Designing a minibinder against alpha-galactosidase

The target is an ecdysozoan alpha-galactosidase, possibly just one domain of the enzyme. The site spans several strands, helices and loops, including a stretch at the end of the chain.

Target sequence: MAKDGYKDVGYEYIHIDDCWMSMQRDRAGRLTANATRFPHGIKWLADYVHNLGLKFAIYEDYGTKTCGGYPGSLGHLQTDANTFAQWDVDYLKLDGCYAEESEMPKGYPEMERDLNATGRPIVYACSWPAYLISEQDKSIMEINFINY

Starting binder, 78 residues: REKARVELTYTGPDPENPKPEQLVDDSPELKADSAEEGFFKAVGILLGFRDFVEKNPKATKSELRDQFASLVEAFNQQ

In silico complex, binder last:
């Protein structure tokens, strides 16, 4: 079975980078996909990827805006963590554009706690402190899709 | 057409080289008529690359880079 092979090969991630979201959060304050770019939403993409035996990674920013100018997570960390868990996201890359460096020692650990509280194992990569996940016994293969 | 690019990172289980390595300095353009089509191409590139690695476990870094470039070119012809 293909699933049995993944233990020996490592992890294979498809990342969707900046600019995937709408400029507007919904009425509950949740992120939504840009409907023109991703008309089926993000959960649908995650399901597609999972059905192929791959893992799905998403991008957000700690600050008020992403580096591309879309809504950032500041003021919405718990909401966004819950949204990513509901979408079956496996990996969050949290960028640091439009953010005060002095606030990062508080905000980045808060997102880690919010992700943990969801109960879903989500790999968390952030820009402060520099963070590298590696396991010497396993390979990691990633394709980062950047729509700009 | 959408503006898109792809980047490949591959970290093998090699104690002397544990850090992720981006195989190209600049990410190549990925041609697509929509963002969703581009995403599907990126998935296809990963699957093709995985297949190559599985069939060529002794491939060099140069061979891996060449295969990634070939996959991107092939999907850009669709």
């Amino acid at each position: 079975m293909a699933k049995d092979g993944y233990k020996d090969v490592g992890y294979e991630y498809i990342h969707i980078d900046d600019c995937w979201m709408s400029m507007q959060r919904d009425r509950a304050g949740r992120l939504t996909a840009n409907a023109t770019r991703f008309p089926h939403g993000i959960k649908w993409l995650a399901d597609y990827v999972h059905n192929l035996g791959l893992k799905f990674a998403i991008y957000e920013d700690y600050g008020t805006k992403t580096c591309g100018g879309y809504p950032g997570s500041l003021g919405h960390l718990q909401t966004d963590a819950n949204t990513f868990a509901q979408w079956d996201v496996d990996y969050l890359k949290l960028d640091g554009c439009y953010a005060e460096e002095s606030e990062m020692p508080k905000g980045y650990p808060e997102m880690e706690r919010d992700l943990n509280a969801t109960g879903r194992p989500i790999v968390y990569a952030c820009s402060w402190p520099a963070y590298l996940i590696s396991e010497q016994d396993k390979s990691i293969m990633e394709i980062n899709f950047i729509n700009y | 057409r959408e503006k898109a690019r792809v980047e490949l990172t591959y970290t093998g289980p090699d104690p002397e080289n544990p850090k992720p390595e981006q195989l190209v300095d600049d990410s190549p353009e990925l041609k697509a008529d929509s963002a969703e089509e581009g995403f599907f191409k990126a998935v296809g590139i990963l699957l093709g690359f995985r297949d190559f690695v599985e069939k060529n476990p002794k491939a060099t870094k140069s061979e891996l880079r060449d295969q990634f470039a070939s996959l991107v070119e092939a999907f850009n012809q669709q």

The binder's first strand pairs with the target's I140 to Y148, while its first helix lies against target residues including I14, Y48 and F145. Every structure and every change in binding here comes from computation, with nothing measured. Each mutant is built on the current lead, initially the starting binder, and replaces it only if predicted to bind better.

1. Q: What's the verdict on P13F? A: Neutral, with predicted binding about the same. The binder's loop proline rests against the target's D137, K138 and S139. Phenylalanine instead touches Q136 and D137 and makes a backbone hydrogen bond to S139, apparently an even trade.

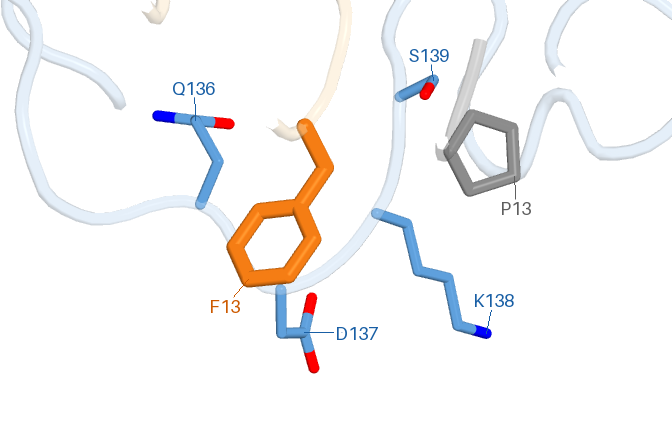
P13F near target Q136, D137, K138 and S139, with the old side chain gray, the new one orange and target residues blue. In every panel, a dashed line is a polar contact in that particular model; a bond that most other predictions lack is treated as absent in the text.

2. Q: Would F39Q be expected to raise or lower binding relative to the current lead? A: Lower it, and by a lot. F39, on the binder's first helix, sits in a pocket formed by target I14, I16, L45, V49, F56 and F145. Glutamine keeps only I16, L45 and F145, and the binder shifts. A smaller, polar side chain is probably a poor match for such oily surroundings.

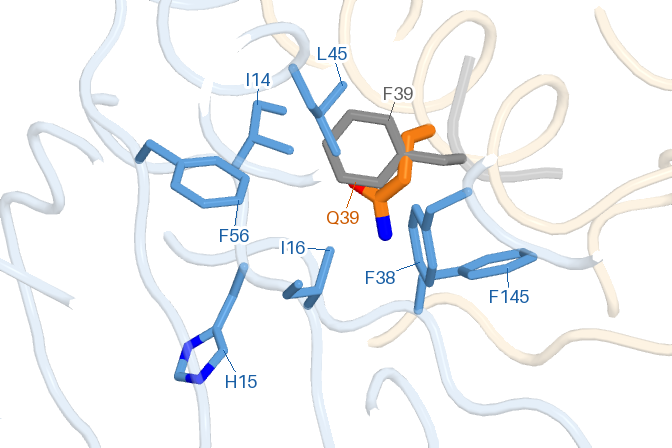
F39Q among target I14, I16, L45, F56 and F145.

3. Q: Is my colleague right that the mutant with D14Y, A42L and V43M binds more poorly than the current lead? A: Yes, it is predicted to be far weaker. In the lead, loop residue D14 has no lasting target contact, while helix residue A42 meets target F145 and V43 meets target I14 and Y48. The mutant cannot be placed reliably. Larger side chains may crowd the helix face, but no single mutation can be blamed.

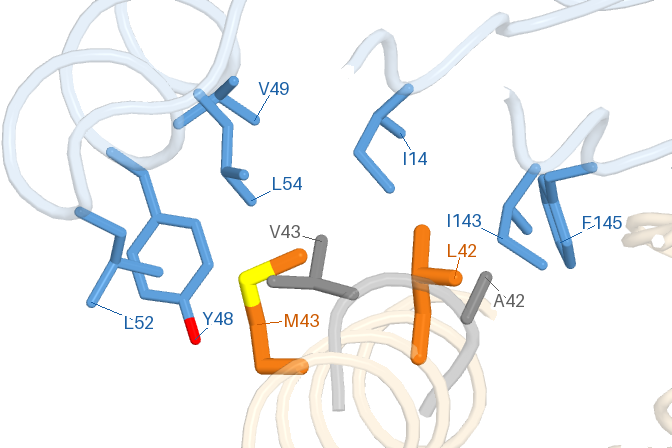
A42L and V43M overlaid on the lead's pose, near target I14, Y48, I143 and F145.

4. Q: True or false: with P13K, P18E and A35G, the binder no longer binds as well as the current lead. A: True, predicted binding is weaker. Lysine at loop position 13 only grazes target S139, and position 18 stays clear of the target. On the helix, glycine loosens the contact A35 makes with target R37 and F38. Lost packing or added flexibility could be responsible.

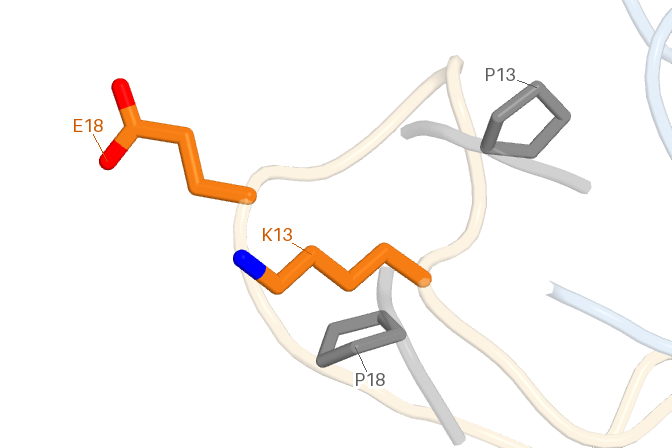
P13K and P18E, with no target residue near enough to draw.

5. Q: How do P20V, A35G and A42H fare together? A: Unfavourably, with much weaker predicted binding. Valine gives loop position 20 a contact with target Y11, but G35 merely brushes target R37 and F38, and H42 gives up target F145 for a glancing touch on I14. The binder's strand moves from the target's tail toward H15 and D17, perhaps because the helix no longer seats well.

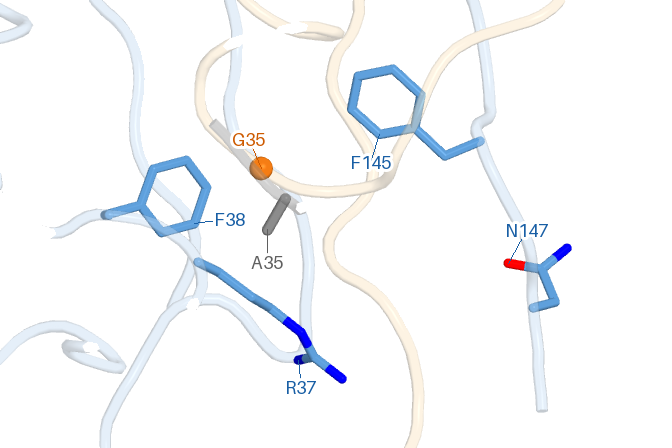
A35G beside target R37, F38, F145 and N147.

6. Q: Should A4L, T11L and R50Y raise or lower binding? A: Lower it sharply, the prediction says. Strand residue 4 still touches target F145. However, loop residue 11 loses its backbone hydrogen bond with target I140, and helix residue 50 swaps target E12 for Y11. The binder shifts and loses hydrogen bonds to target N147 and Y148, though which mutation drives this is unclear.

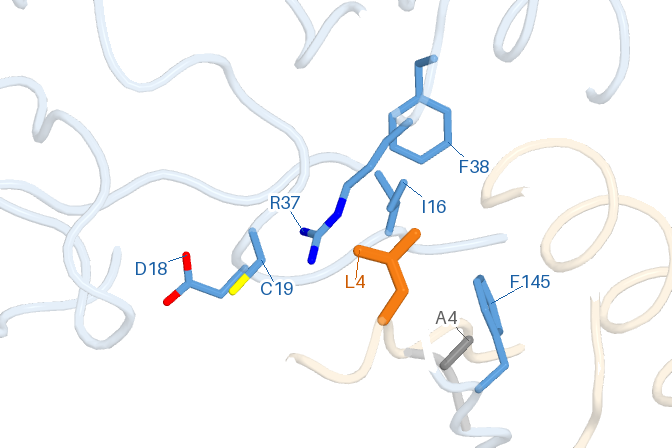
A4L near target I16, R37, F38 and F145.

7. Q: My colleague thinks F39Y weakens binding. Is that so? A: Yes, and the predicted loss is large. Tyrosine hydrogen bonds to the backbone of target I143 and touches F38, but loses the contacts phenylalanine has with target I14, V49 and F56. As with glutamine, a polar group seems to keep the side chain from settling into the pocket.

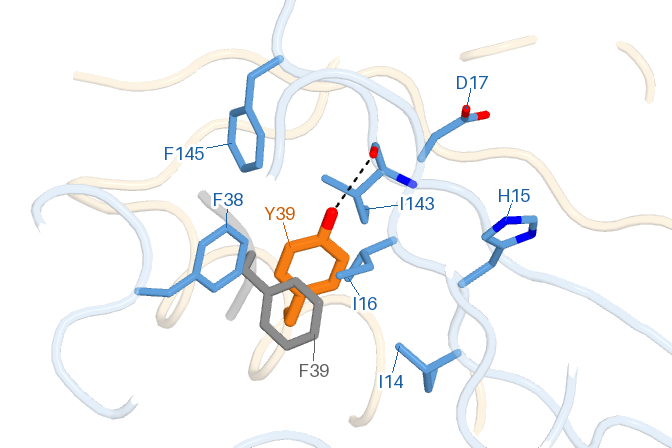
F39Y among target I14, I16, F38, I143 and F145.

8. Q: True or false: A4L, E7D and L47Y leave the binder weaker than the current lead. A: True, far weaker in the prediction. L4 adds contacts with target I16 and F38, and Y47 on the helix adds target L52 to L54. But the strand relocates, with residue 7 pairing with target H15 instead of N144. Its aspartate lands near the target's acidic D17 and E142, where repulsion may add to the cost.

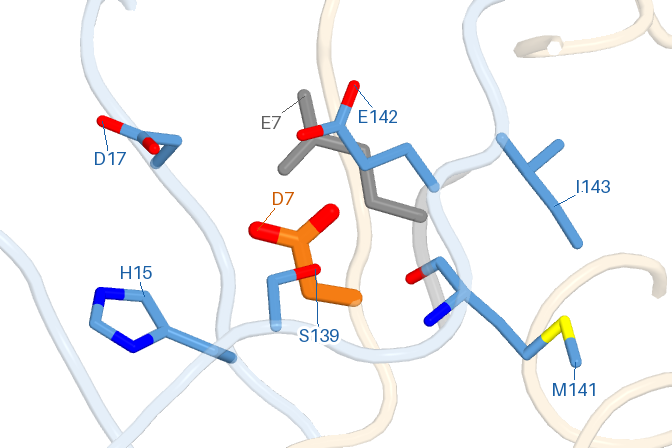
E7D near target H15, D17, S139 and E142.

9. Q: What's the verdict on A4G, R5L and L47M? A: Strongly unfavourable for predicted binding. G4 loses target F145, and residue 5 pairs with target D17 instead of I146. M47 keeps target L54 and adds L52. Glycine offers no side chain and favors strands poorly, which may help explain the displaced pose.

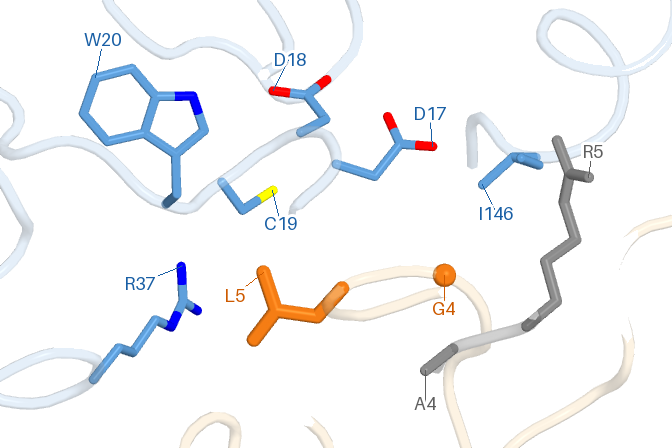
A4G and R5L near target D17, C19, R37 and I146.

10. Q: Would R5L alone be expected to raise or lower binding? A: Neither; it would likely stay about the same. Leucine loses arginine's packing against target I146 but keeps the backbone hydrogen bond to it, along with the Y148 contact. The backbone seems to matter more than the charge here, and R5L by itself does not account for the previous mutant's loss.

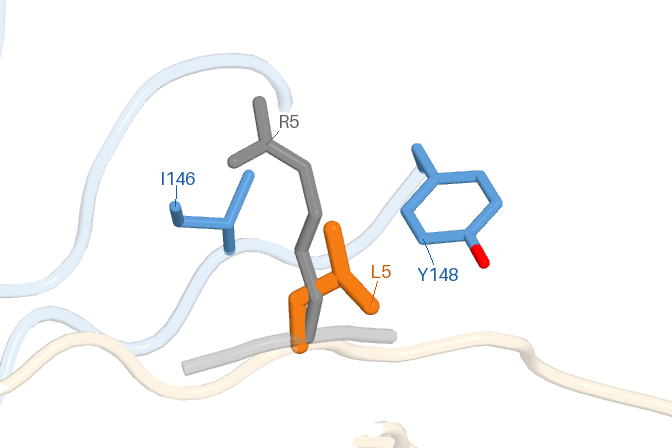
R5L beside target I146 and Y148.

11. Q: Is it true, as my colleague thinks, that K3E, A4S and F40M make a poorer binder? A: Yes, a much poorer one by prediction. Strand residue 3 trades its hydrogen bonds with target N147 and Y148 for contacts with N144 and I146. S4 hydrogen bonds to target R37 and F145, while M40 keeps the helix's contacts with target W44 and Y48. The strand slips out of its original pairing, a plausible source of the loss.

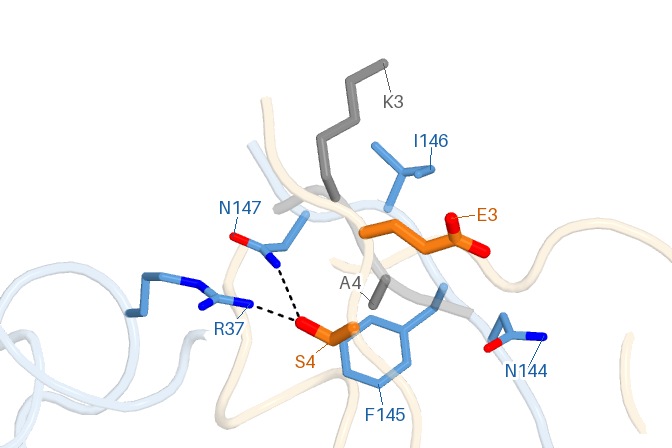
K3E and A4S near target R37, N144, F145, I146 and N147.

12. Q: True or false: E7M binds less well than the current lead. A: True, its predicted binding drops. The binder's E7 pairs with the backbone of target N144 and lies against I146. Methionine only skims target E142 and N144, and the pose shifts. Glutamate may help hold the strand in register, although the lost bond is a backbone one, so the link is indirect.

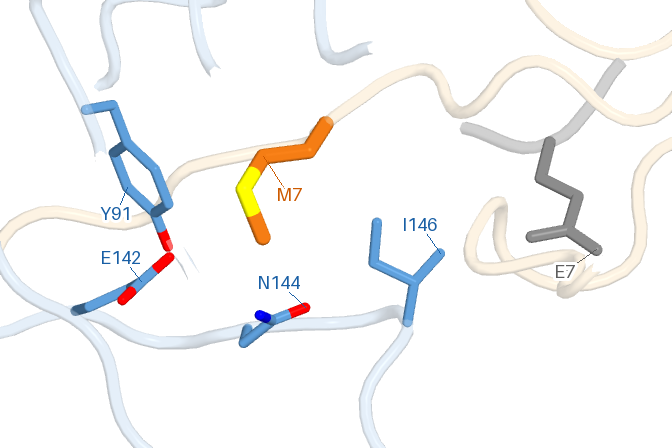
E7M near target Y91, E142, N144 and I146.

13. Q: What about A4F? A: Favourable: predicted binding improves, and this mutant becomes the current lead. Phenylalanine keeps alanine's contact with target F145 and also reaches N147, though the binder's K3 loses a backbone hydrogen bond to N147. A broad aromatic ring plausibly covers this patch better. Leucine, glycine and serine appear here only alongside other mutations, so their own effects remain unknown.

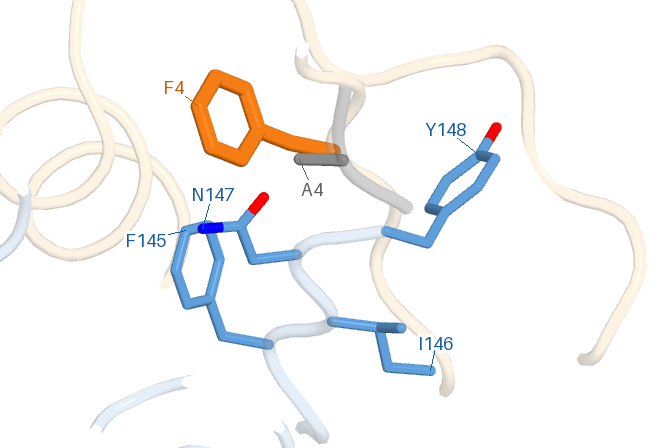
A4F beside target F145, I146, N147 and Y148.

14. Q: Relative to the current lead, now carrying A4F, should F40L raise or lower binding? A: Neither; predicted binding is comparable, so the lead stands. Leucine lies against target W44 and Y48 just as phenylalanine does, and the binder's E36 gains contacts with target F38 and H40. This helix position appears to accept a hydrophobic side chain without a ring.

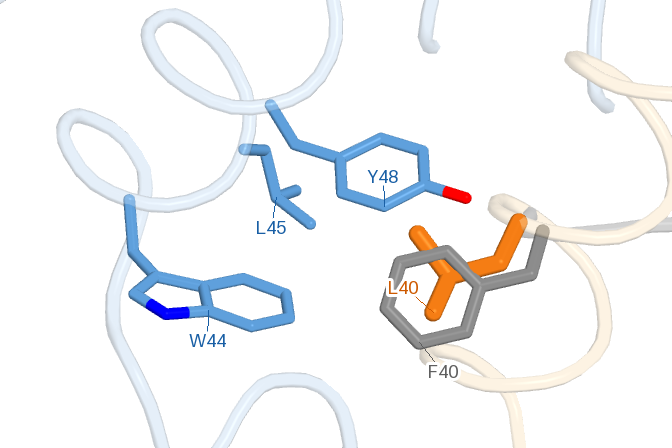
F40L beside target W44, L45 and Y48.

15. Q: My colleague expects E7Q to bind more poorly. Do you agree? A: Yes, the prediction is weaker binding. Glutamine loses target N144 and I146 and just brushes E142. The binder shifts, and its T9 and T11 lose backbone pairing with target E142 and I140. Since glutamine is close to glutamate in shape, and methionine also falls short, the carboxylate probably matters.

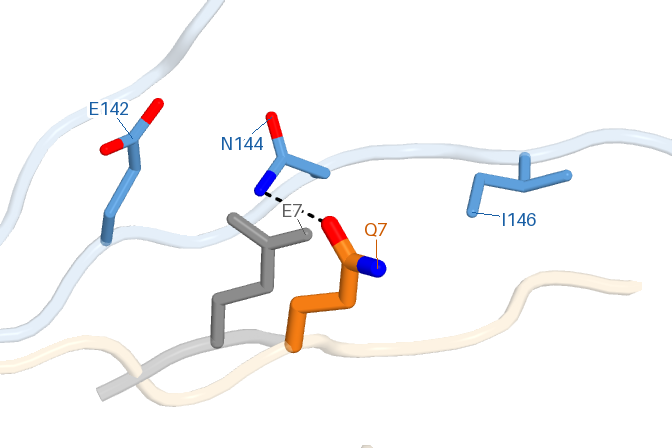
E7Q near target E142, N144 and I146.

16. Q: True or false: P18V, E21H and V53A reduce binding. A: True, and the predicted drop is large. In the current lead, neither these two loop positions nor helix residue 53 holds a steady target contact, and afterwards V18 only grazes target I140. Yet the pose changes, and the binder's R5 loses its pairing with target I146. Contacts at the mutated positions do not explain this.

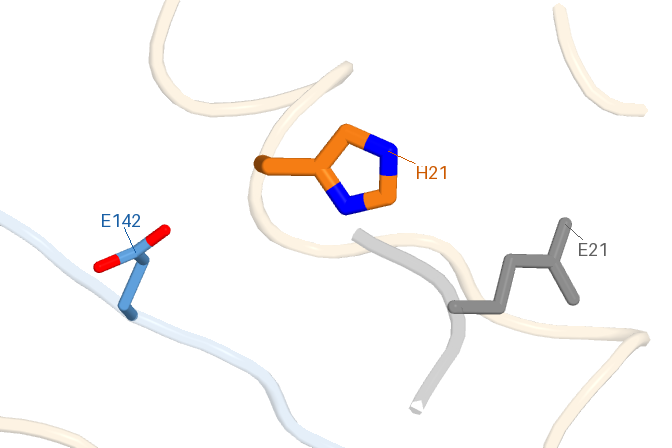
E21H near target E142.

17. Q: What's the verdict on T11Y, Q22E and F40L? A: Favourable, with stronger predicted binding, so all three join A4F in the current lead. The binder's Y11 keeps the backbone bond with target I140, adds packing against S139, I140 and E142, and hydrogen bonds to E142. Loop residue 22 stays off the target, and L40 keeps target W44 and Y48. With F40L neutral alone, tyrosine's ring and hydroxyl are the likeliest contributors, but T11Y is never tested separately.

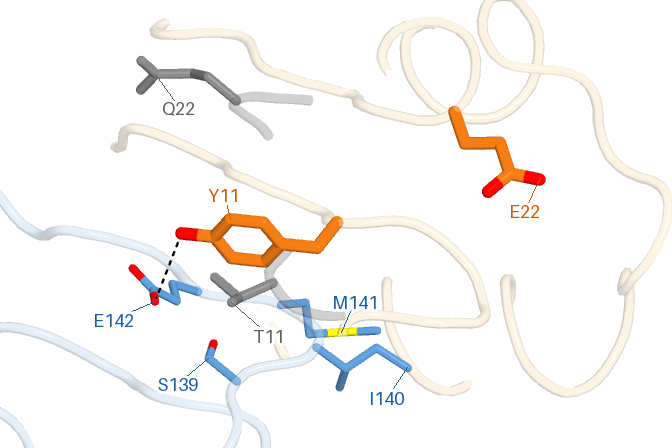
T11Y and Q22E, with target S139, I140, M141 and E142.

18. Q: Would A35S be expected to raise or lower binding? A: Lower it, and steeply. The binder's A35 nestles against target R37 and F38, while serine keeps only R37. The pose shifts, pulling the binder's F4 off target F145 and N147. This spot probably prefers a small nonpolar group, which also fits the weaker predictions for both mutants containing A35G.

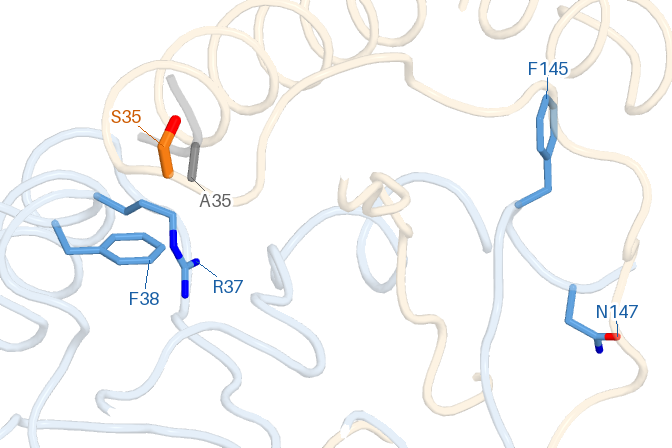
A35S beside target R37, F38, F145 and N147.

The best design overall is mutant 17, carrying A4F, T11Y, Q22E and F40L. It is predicted to bind far better than the starting binder, with a confidently modelled interface.

Final sequence: REKFRVELTYYGPDPENPKPEELVDDSPELKADSAEEGFLKAVGILLGFRDFVEKNPKATKSELRDQFASLVEAFNQQ

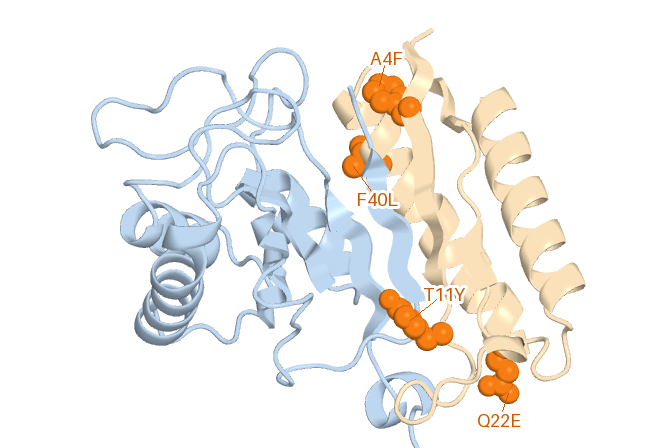
The final complex, with the target pale blue, the binder pale orange and side chains that differ from the start as orange spheres.

So what does this target want? The predictions favor a binder strand whose residues 5, 7, 9 and 11 pair with the backbone of target I146, N144, E142 and I140. Along it, they favor phenylalanine at 4 against target F145 and N147, glutamate at 7, which also hydrogen bonds to target N144 in the final model, and probably tyrosine at 11 to reach target E142.

On the binder's helix, they favor phenylalanine at 39 in the hydrophobic pocket and alanine at 35 against target R37 and F38. Position 40 takes leucine or phenylalanine against target W44 and Y48. The binder's A42, V43 and L46 extend this nonpolar face, flanked by E36 hydrogen bonding to target H40 and R50 forming a salt bridge with target E12. Binder positions 5 and 13 allow some variation.

The predictions argue against polar groups at 35 or 39, methionine or glutamine at 7 and, less certainly, extra bulk at 42 and 43. New contacts do not appear to make up for a strand that loses its pairing with the target's tail.